Antibody Fv variants against a TfoX N-terminal domain-containing protein

The target, from unclassified Armatimonadota: MAFDAELAERVRGVLEQFPLEAGESWGEIKMFGGLCFTLNGKMTVGLGKLRLMIRLSDVDSEEAMASDLVEPMDFTGKPLKNFAYVKEEGFASDEQLLEWIRKSATYVRTLPDKPKKPRKK

The starting Fv: VH: QVQLQESGPGLVKPSETLSLTCTVSGGSIDFIGFSWIRQPPGKGLEWIGYILEGGITIYNPSLKSRVTISVDTSKKQFSLKLSSVTAADTAVYYCARYEIIKGYLNLAIWGQGTMVTVSS VL: QSALTQPASVSGSPGQSITISCTGTSSDVGGLDDVSWYQQHPGKAPKFMIYDVSKRASGVSNRFSGSKSGNTASLTISGLQAEDEADYYCSSYADFTNLAFGGGTKLTVL

Co-folded model of the target and the binder:
Amino acid sequence: MAFDAELAERVRGVLEQFPLEAGESWGEIKMFGGLCFTLNGKMTVGLGKLRLMIRLSDVDSEEAMASDLVEPMDFTGKPLKNFAYVKEEGFASDEQLLEWIRKSATYVRTLPDKPKKPRKK
Amino acid sequence: QVQLQESGPGLVKPSETLSLTCTVSGGSIDFIGFSWIRQPPGKGLEWIGYILEGGITIYNPSLKSRVTISVDTSKKQFSLKLSSVTAADTAVYYCARYEIIKGYLNLAIWGQGTMVTVSS
Amino acid sequence: QSALTQPASVSGSPGQSITISCTGTSSDVGGLDDVSWYQQHPGKAPKFMIYDVSKRASGVSNRFSGSKSGNTASLTISGLQAEDEADYYCSSYADFTNLAFGGGTKLTVL
């Protein structure tokens, strides 16, 4: 597998605790060698073999970098804006993982809507 | 059904910028994402980069300093710019679109390609 | 350079089965968990054939099958036909980063 199956199940369990607004749903897409969880089709949290990827607002990104719990996503020689890798110690507990997901979902909800796609299993 | 067509100058001078456009027809451009791929004559496929929803771009590390990929949703177009070209950049350039198939993101739809020659 | 190694060429006769290999050469793609296969006829764009190691794209004949063993993915073409003569490329991603293509394999139908 290109991602950790046990971590994926942890994320699913944490997503079940997250209160959705009307018309919202979580989706999953296998993409780019990993698994991406989407909120109404918008990328939110990603899993690979090595790291957890999180999409954050400008403010939360700055706070996360100051806490030393994340690394920039810098595989192009420039950090991707609003994306970071969460270090293993930064999501060791389900409580930490839920906090990252809450921050990410809050930001993702502010982004422009995408046309809906048929839900798949 | 979605179709893709590459367009741009077939001849570019060394040190200049190669600029290509991919026009999307028969569907919406506002989807998952797109890639540019190239193939030098008689050689294999080389991924250049992709652009995803929200304008997120990821480039091949070997090209990243010279590549810009962008999208114009109002024109149903996405673009490639490759700066400071040399003869090594002579290739057929393809655009391709990602599709979700049974929960998997795949580079499923390809344009016909356009030949770009870098020569004095 | 290439993280995926393919033989430069393979050949077979009509009606036979042939196999094209794709071997990972780095830890980033060594597991080959998400291998795709593309067919390219001369002068044409690549055609998407196989994804996630073994799943066929829509409209692809069941003569084409994908598999993996250890660090090597395989594309098998059974009942070989003249129109199968083409170049074949494997591809894989590594952890939300680069798309890597294999060097390509020219299939000749004799």
């Amino acid at each position: 597998m290109a991602f950790d199956a046990e971590l994926a199940e942890r994320v699913r369990g944490v997503l079940e605790q997250f209160p959705l607004e009307a018309g919202e749903s979580w989706g999953e897409i296998k993409m780019f060698g990993g698994l991406c969880f989407t909120l109404n089709g918008k990328m939110t949290v990603g899993l690979g073999k090595l790291r957890l990827m999180i999409r954050l607002s400008d403010v939360d990104s700055e706070e996360a970098m100051a806490s030393d719990l994340v690394e920039p996503m810098d595989f192009t020689g420039k950090p991707l804006k609003n994306f970071a890798y969460v270090k293993e110690e930064g999501f060791a507990s389900d409580e930490q993982l839920l906090e990252w997901i809450r921050k990410s979902a809050t930001y993702v909800r502010t982004l422009p809507d995408k046309p809906k796609k048929p839900r798949k299993k | 059904q979605v179709q893709l067509q590459e367009s741009g100058p077939g001849l570019v001078k060394p040190s200049e910028t190669l600029s290509l456009t991919c026009t999307v027809s028969g569907g919406s451009i506002d989807f998952i994402g797109f890639s540019w791929i190239r193939q030098p004559p008689g050689k294999g496929l080389e991924w250049i980069g992709y652009i995803l929803e929200g304008g997120i771009t990821i480039y091949n590390p070997s090209l990243k300093s010279r590549v810009t990929i962008s999208v114009d949703t109002s024109k149903k177009q996405f673009s490639l710019k490759l700066s400071s070209v040399t003869a090594a950049d002579t290739a057929v350039y393809y655009c391709a679109r990602y599709e979700i198939i049974k929960g998997y993101l795949n580079l499923a739809i390809w344009g016909q390609g356009t030949m770009v020659t870098v020569s004095s | 350079q290439s993280a995926l190694t393919q033989p430069a060429s393979v050949s077979g006769s009509p009606g036979q089965s042939i196999t094209i290999s794709c071997t990972g050469t780095s830890s980033d793609v060594g597991g080959l968990d998400d291998v795709s296969w593309y067919q390219q006829h001369p002068g044409k764009a690549p055609k998407f054939m196989i994804y996630d190691v073994s799943k066929r794209a829509s409209g692809v004949s069941n003569r084409f099958s994908g598999s993996k063993s250890g660090n090597t993915a395989s594309l098998t073409i059974s009942g070989l036909q003249a129109e199968d003569e083409a170049d074949y490329y494997c591809s894989s991603y590594a952890d939300f980063t680069n798309l890597a293509f294999g060097g390509g394999t020219k299939l000749t139908v004799l």

The site combined an exposed stretch from Ile29 to Phe32, a hydrophobic patch including Met43, Phe75, Leu80 and Phe83, and basic residues such as Lys49 and Arg55. Binder residues are marked HC or LC for heavy or light chain, and unmarked residues belong to the target. Numbering is sequential along each chain and follows no antibody scheme. All structures and outcomes here were computed by a prediction model, and none was measured in an assay.

HC Tyr98Asn impaired predicted binding relative to the starting design. The CDR-H3 tyrosine had packed against Phe32, whereas asparagine made no lasting contact. The small polar side chain probably left that aromatic ring less well covered.

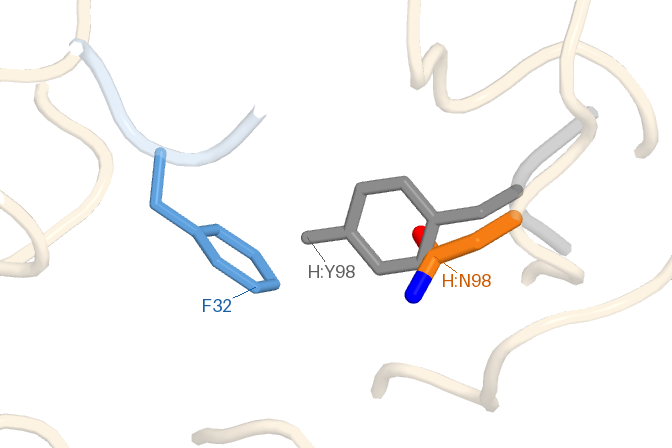
HC Tyr98Asn beside Phe32, with the old side chain gray, the new one orange and target residues blue, as in all the close-ups. The close-ups each come from a single predicted structure, whose polar contacts are dashed; some don't hold up in repeat predictions, and the text doesn't count them.

The variant with HC Gly54Trp and LC Phe96Leu behaved in the model much like the starting design. LC Phe96, in CDR-L3, had lain against Met31, Phe32, Gly34, Leu35, Gly46 and Leu47 and shared a backbone hydrogen bond with Phe32. Leucine reached only Gly48, while HC Trp54 merely grazed Pro112 and Lys114. The contacts do not explain why this cost so little.

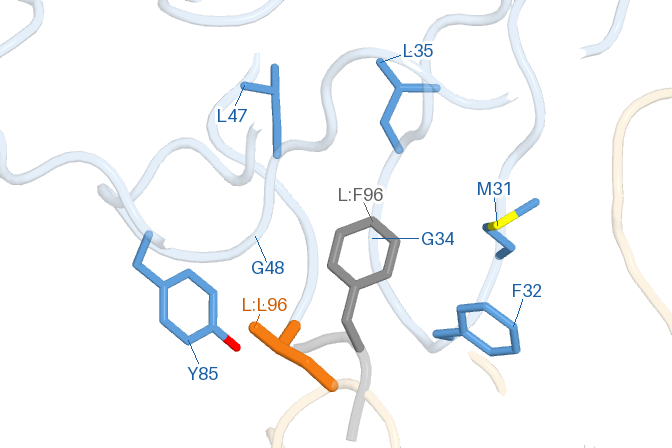
LC Phe96Leu with Met31, Phe32, Leu35, Leu47 and Gly48.

With HC Ile58Val and HC Tyr98Asn, predicted binding fell sharply. Valine in CDR-H2 kept Phe75 but lost Leu80, and asparagine again gave up Phe32. The pose shifted, and light-chain contacts with Ala2, Gly33 and Gly46 disappeared. Since HC Tyr98Asn alone had cost less, the valine seemed to add to the damage in this setting.

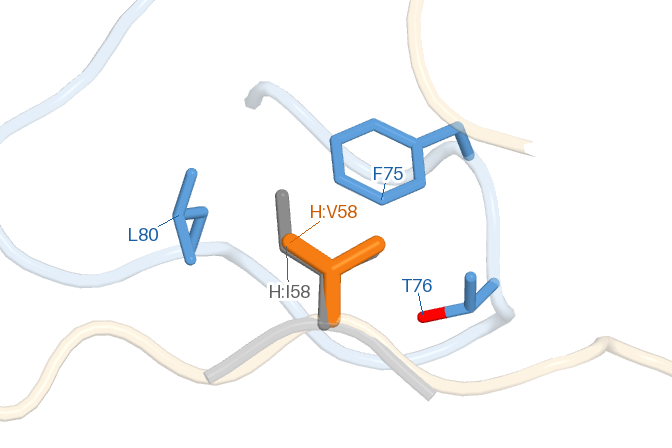
HC Ile58Val with Phe75, Thr76 and Leu80.

HC Gly103Ile with HC Leu105Asp weakened modelled binding. Both original CDR-H3 residues had formed backbone hydrogen bonds with Lys30, and the leucine had also covered Met31 and Phe32. Both bonds vanished, isoleucine settled against Glu28, and aspartate only brushed Lys30 and Met31. A branched residue may have disturbed the backbone pairing, and a carboxylate is a poor partner for a greasy surface.

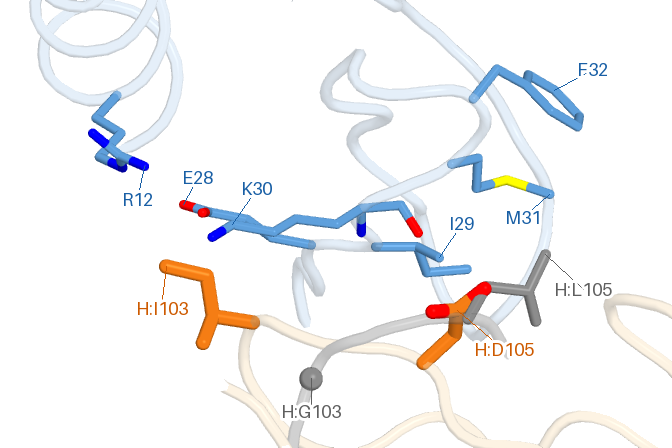
HC Leu105Asp and HC Gly103Ile with Glu28, Lys30, Met31 and Phe32.

The variant carrying HC Asp30Leu and HC Glu53Asn was predicted to match the starting design. Leucine abandoned the aspartate's contact with Pro115. Asparagine lost the glutamate's salt bridge to Arg55, along with its packing and hydrogen bond at Met43, and only skimmed Lys114. These polar contacts may have added little beyond what water could supply.

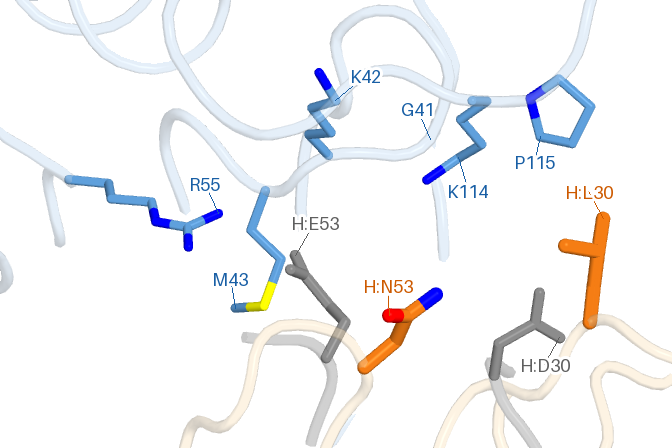
HC Glu53Asn and HC Asp30Leu with Met43, Arg55, Lys114 and Pro115.

With LC Asp95Glu and LC Phe96Trp, predicted binding went up, and this became the best design so far. The longer glutamate hydrogen-bonded to the backbones of both Gly48 and Lys49, where aspartate had bonded only to Lys49. Tryptophan kept most of the phenylalanine's contacts, extended to Cys36, Met53 and Met73, and hydrogen-bonded to the Leu47 backbone. The larger ring plausibly filled this hydrophobic hollow better, though neither swap was tried alone.

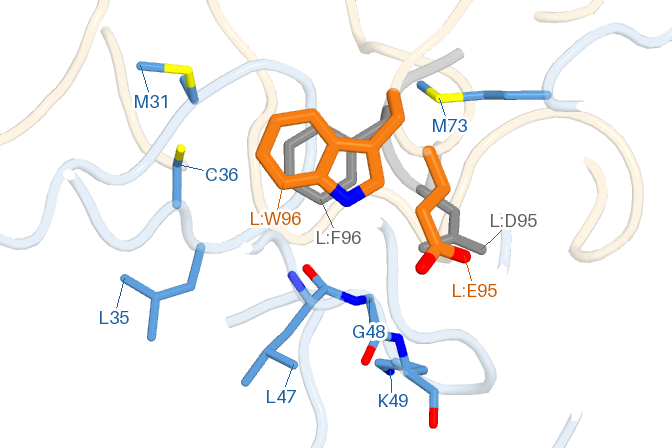
LC Phe96Trp and LC Asp95Glu with Met31, Cys36, Leu47, Gly48, Lys49 and Met73.

HC Ile32Tyr with HC Ile58Ala improved predicted binding again, and both swaps were carried forward. In CDR-H1, HC Ile32 had no stable partner, whereas tyrosine lay against Ile29 and Lys114 and hydrogen-bonded to the Gly41 backbone. HC Ala58 touched Phe75 instead of Leu80, and HC Ile56 and LC Trp96 also reached Phe75, although the tryptophan lost Leu35, Cys36 and Gly46. The tyrosine's reach, the room left by alanine, or both could account for the gain.

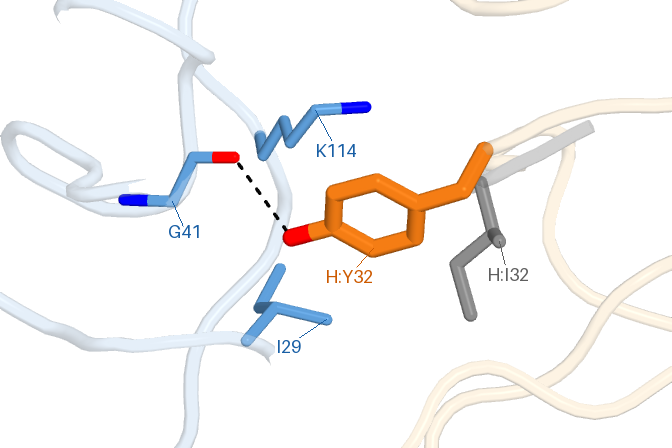
HC Ile32Tyr with Ile29, Gly41 and Lys114.

The variant with HC Glu53Ala and LC Tyr93Leu came out as a far weaker predicted binder than the best design so far. The model could not place it reliably, so its contacts are unknown. The swaps removed the Arg55 salt bridge and a CDR-L3 ring that had rested on Phe32. The earlier tolerance of HC Glu53Asn casts suspicion on the lost tyrosine, without settling the matter.

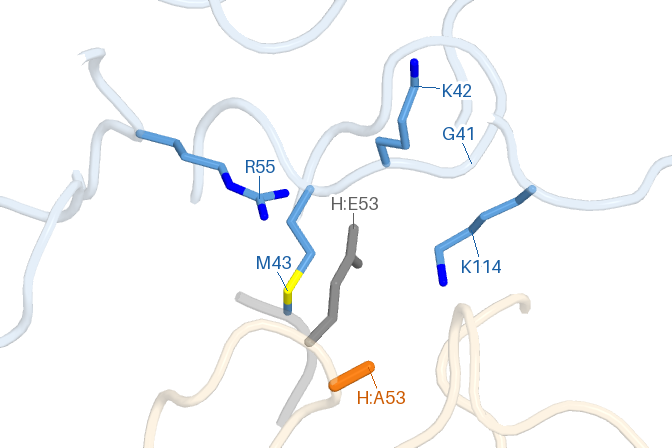
HC Glu53Ala, laid onto the earlier design's pose, with Lys42, Met43, Arg55 and Lys114.

With LC Ala94Asp, predicted binding stayed put, and the swap was not kept. Alanine had scarcely met Phe32, and aspartate found no regular partner, so the new charge apparently sat clear of the interface.

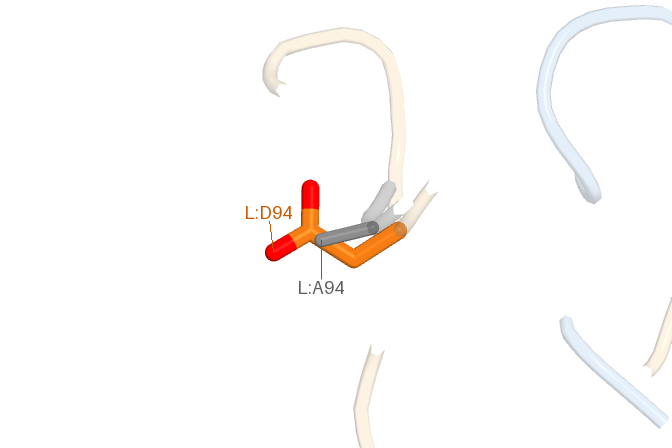
LC Ala94Asp, with no target residue near enough to be drawn.

HC Tyr32Ser with HC Glu53Tyr lowered modelled binding. Serine was too short to keep the contacts with Ile29 and Gly41. HC Tyr53 left Met43 and Arg55 for the tail from Pro112 to Pro115, where it packed and made backbone hydrogen bonds. That lysine- and proline-rich tail is probably mobile, and may have been a poor exchange for the folded core.

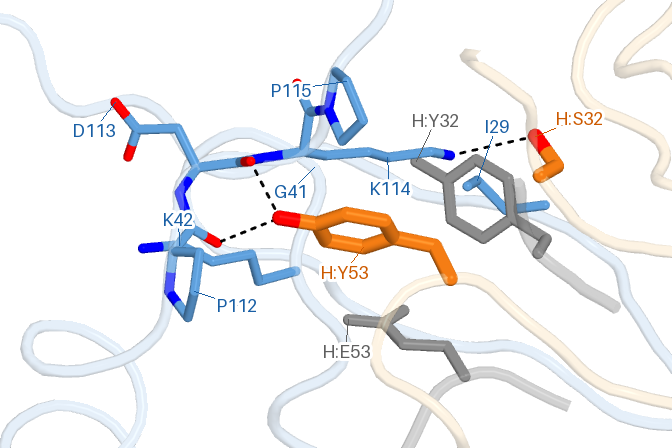
HC Glu53Tyr and HC Tyr32Ser with Ile29, Gly41, Pro112, Asp113, Lys114 and Pro115.

The variant with HC Tyr50Gly and HC Ile56Val behaved as a poorer binder in the prediction. Glycine removed another ring from Phe32, while valine held Leu80 and Phe83 but fell short of Met43 and Phe75. Both CDR-H2 swaps reduced hydrophobic coverage, so either could have been responsible.

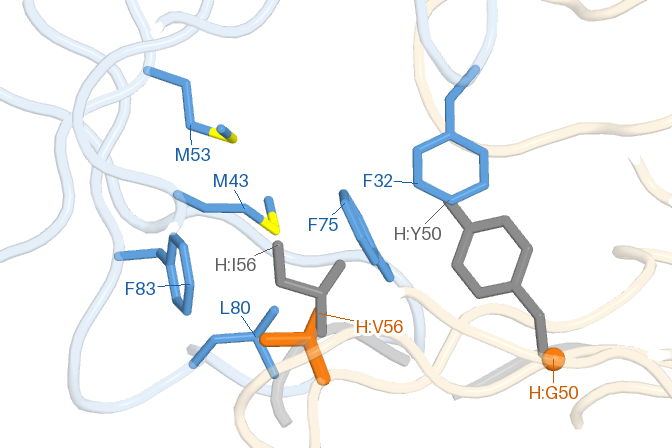
HC Ile56Val and HC Tyr50Gly with Phe32, Met43, Phe75, Leu80 and Phe83.

With HC Ile56Met alone, predicted binding rose, giving a new best design so far. Methionine kept Phe83 and traded Met43, Phe75 and Leu80 for Met53 and Met73. HC Tyr59 also gained a backbone hydrogen bond with Phe75. The longer, unbranched side chain seemed to reach further into the hydrophobic patch and let the neighboring backbone settle against the target.

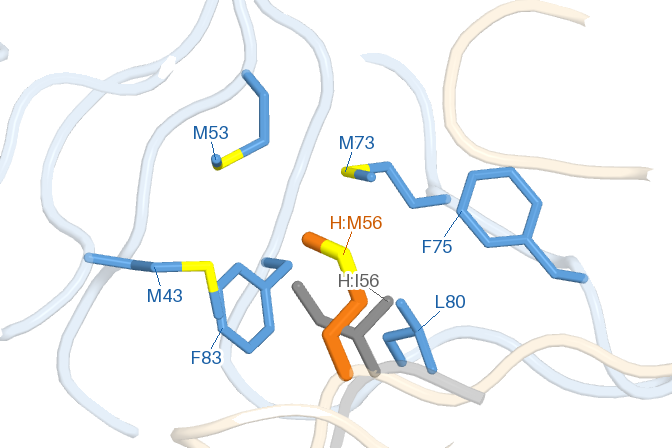
HC Ile56Met with Met43, Met53, Met73, Phe75, Leu80 and Phe83.

HC Phe31Glu with HC Thr57Ala did not move predicted binding appreciably, and neither was retained. Glutamate engaged Lys114, which phenylalanine had only grazed, and also Lys117. Alanine loosened the threonine's contact with Thr76, and HC Tyr32 lost Ile29. The tail contacts may have been worth little, or gains and losses may have cancelled.

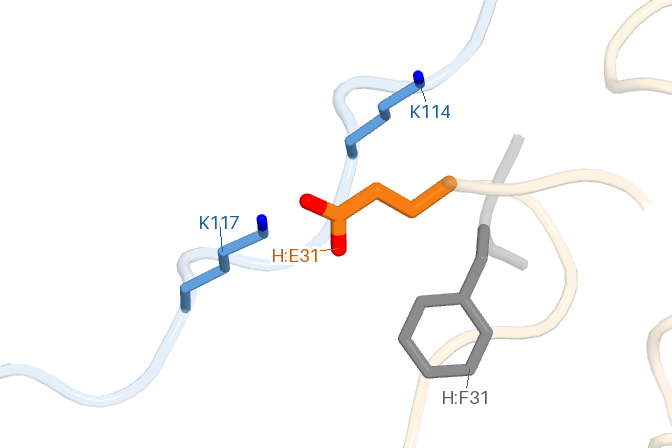
HC Phe31Glu with Lys114 and Lys117.

The variant with HC Thr57Ser and LC Asp52Asn was computed to be about equal to the best design so far, and was also left behind. Serine weakened the Thr76 contact, and asparagine in CDR-L2 lost a faint touch on Met1. Both side chains appeared to be peripheral.

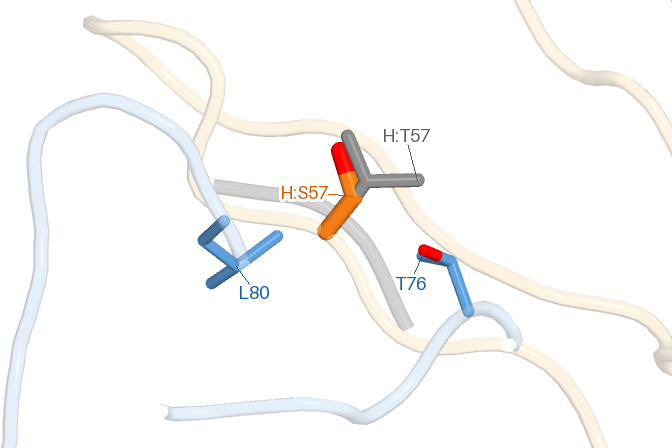
HC Thr57Ser with Thr76 and Leu80.

With HC Leu52Trp and HC Gly103Trp, predicted binding dropped steeply. HC Trp52 added Met31 and Met43 to the leucine's contact with Phe32, and HC Trp103 preserved the backbone bond to Lys30. HC Tyr32 lost Ile29 and HC Glu53 lost Lys42, but those changes hardly explain so large a fall. Crowding by two bulky rings is one possibility.

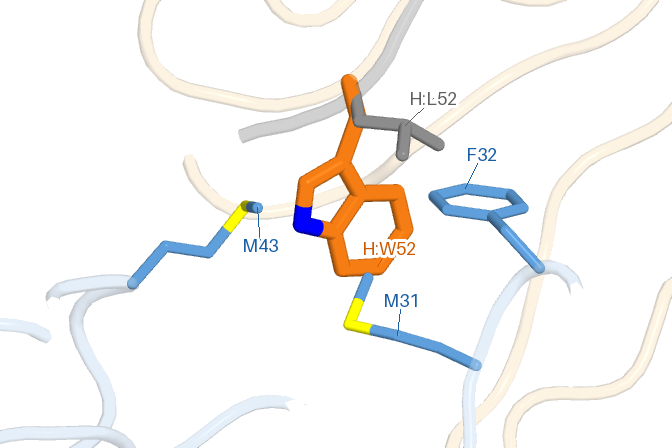
HC Leu52Trp with Met31, Phe32 and Met43.

HC Gly54Tyr with LC Tyr93Asn severely impaired predicted binding. Where glycine had only brushed Arg55 and Phe83, tyrosine packed against Arg55 and Leu111 and hydrogen-bonded to the Pro112 backbone. Nearby, HC Thr57 lost Thr76 and HC Tyr59 lost its bond to Phe75. LC Asn93 still touched Phe32, but without a ring. Since an earlier variant had tolerated HC Trp54, the light-chain swap is the likelier cause, though it was not isolated.

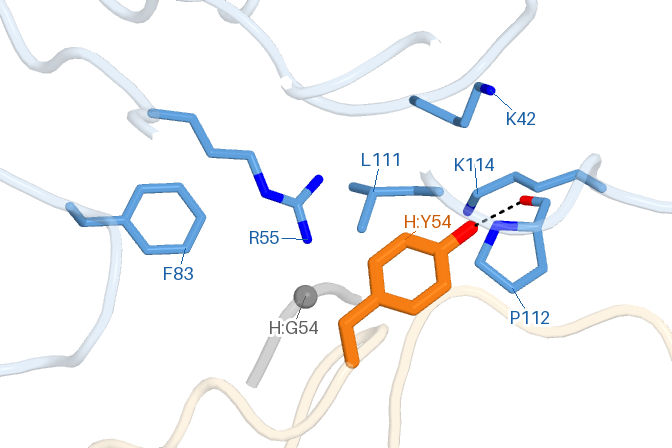
HC Gly54Tyr with Arg55, Phe83, Leu111 and Pro112.

The best design overall carried HC Ile32Tyr, HC Ile56Met, HC Ile58Ala, LC Asp95Glu and LC Phe96Trp. It was predicted to bind far better than the start, with a confidently modelled interface.

Its sequence: VH: QVQLQESGPGLVKPSETLSLTCTVSGGSIDFYGFSWIRQPPGKGLEWIGYILEGGMTAYNPSLKSRVTISVDTSKKQFSLKLSSVTAADTAVYYCARYEIIKGYLNLAIWGQGTMVTVSS VL: QSALTQPASVSGSPGQSITISCTGTSSDVGGLDDVSWYQQHPGKAPKFMIYDVSKRASGVSNRFSGSKSGNTASLTISGLQAEDEADYYCSSYAEWTNLAFGGGTKLTVL

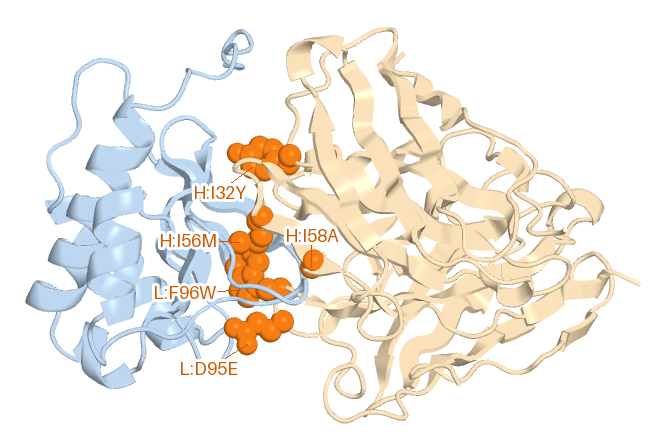
The whole final complex, with the target pale blue, the binder pale orange and side chains that differ from the start as orange spheres.

The predictions favor surrounding Phe32 with aromatics at HC 50, HC 98 and LC 93, supported by leucines at HC 52 and HC 105. Every variant that removed one of those three rings fared worse, although only HC 98 was changed alone. They also favor the backbone pairing of HC Gly103 and HC Leu105 with Lys30. The patch around Met53, Met73, Phe75 and Phe83 suited a long, flexible hydrophobe at HC 56, the one gain traced to a single swap. The paired gains support tryptophan at LC 96 beside glutamate at LC 95, and a tyrosine at HC 32 reaching Ile29 and Gly41, together with alanine at HC 58.

The same predictions argue against small or charged replacements around Phe32, and against added bulk at HC 52 or HC 103, though those bulky swaps came only in pairs. Extra contacts confined to the C-terminal tail brought no net gain, and the Arg55 salt bridge was dispensable in at least one setting. HC 57, LC 52 and LC 94 tolerated the modest changes tried there.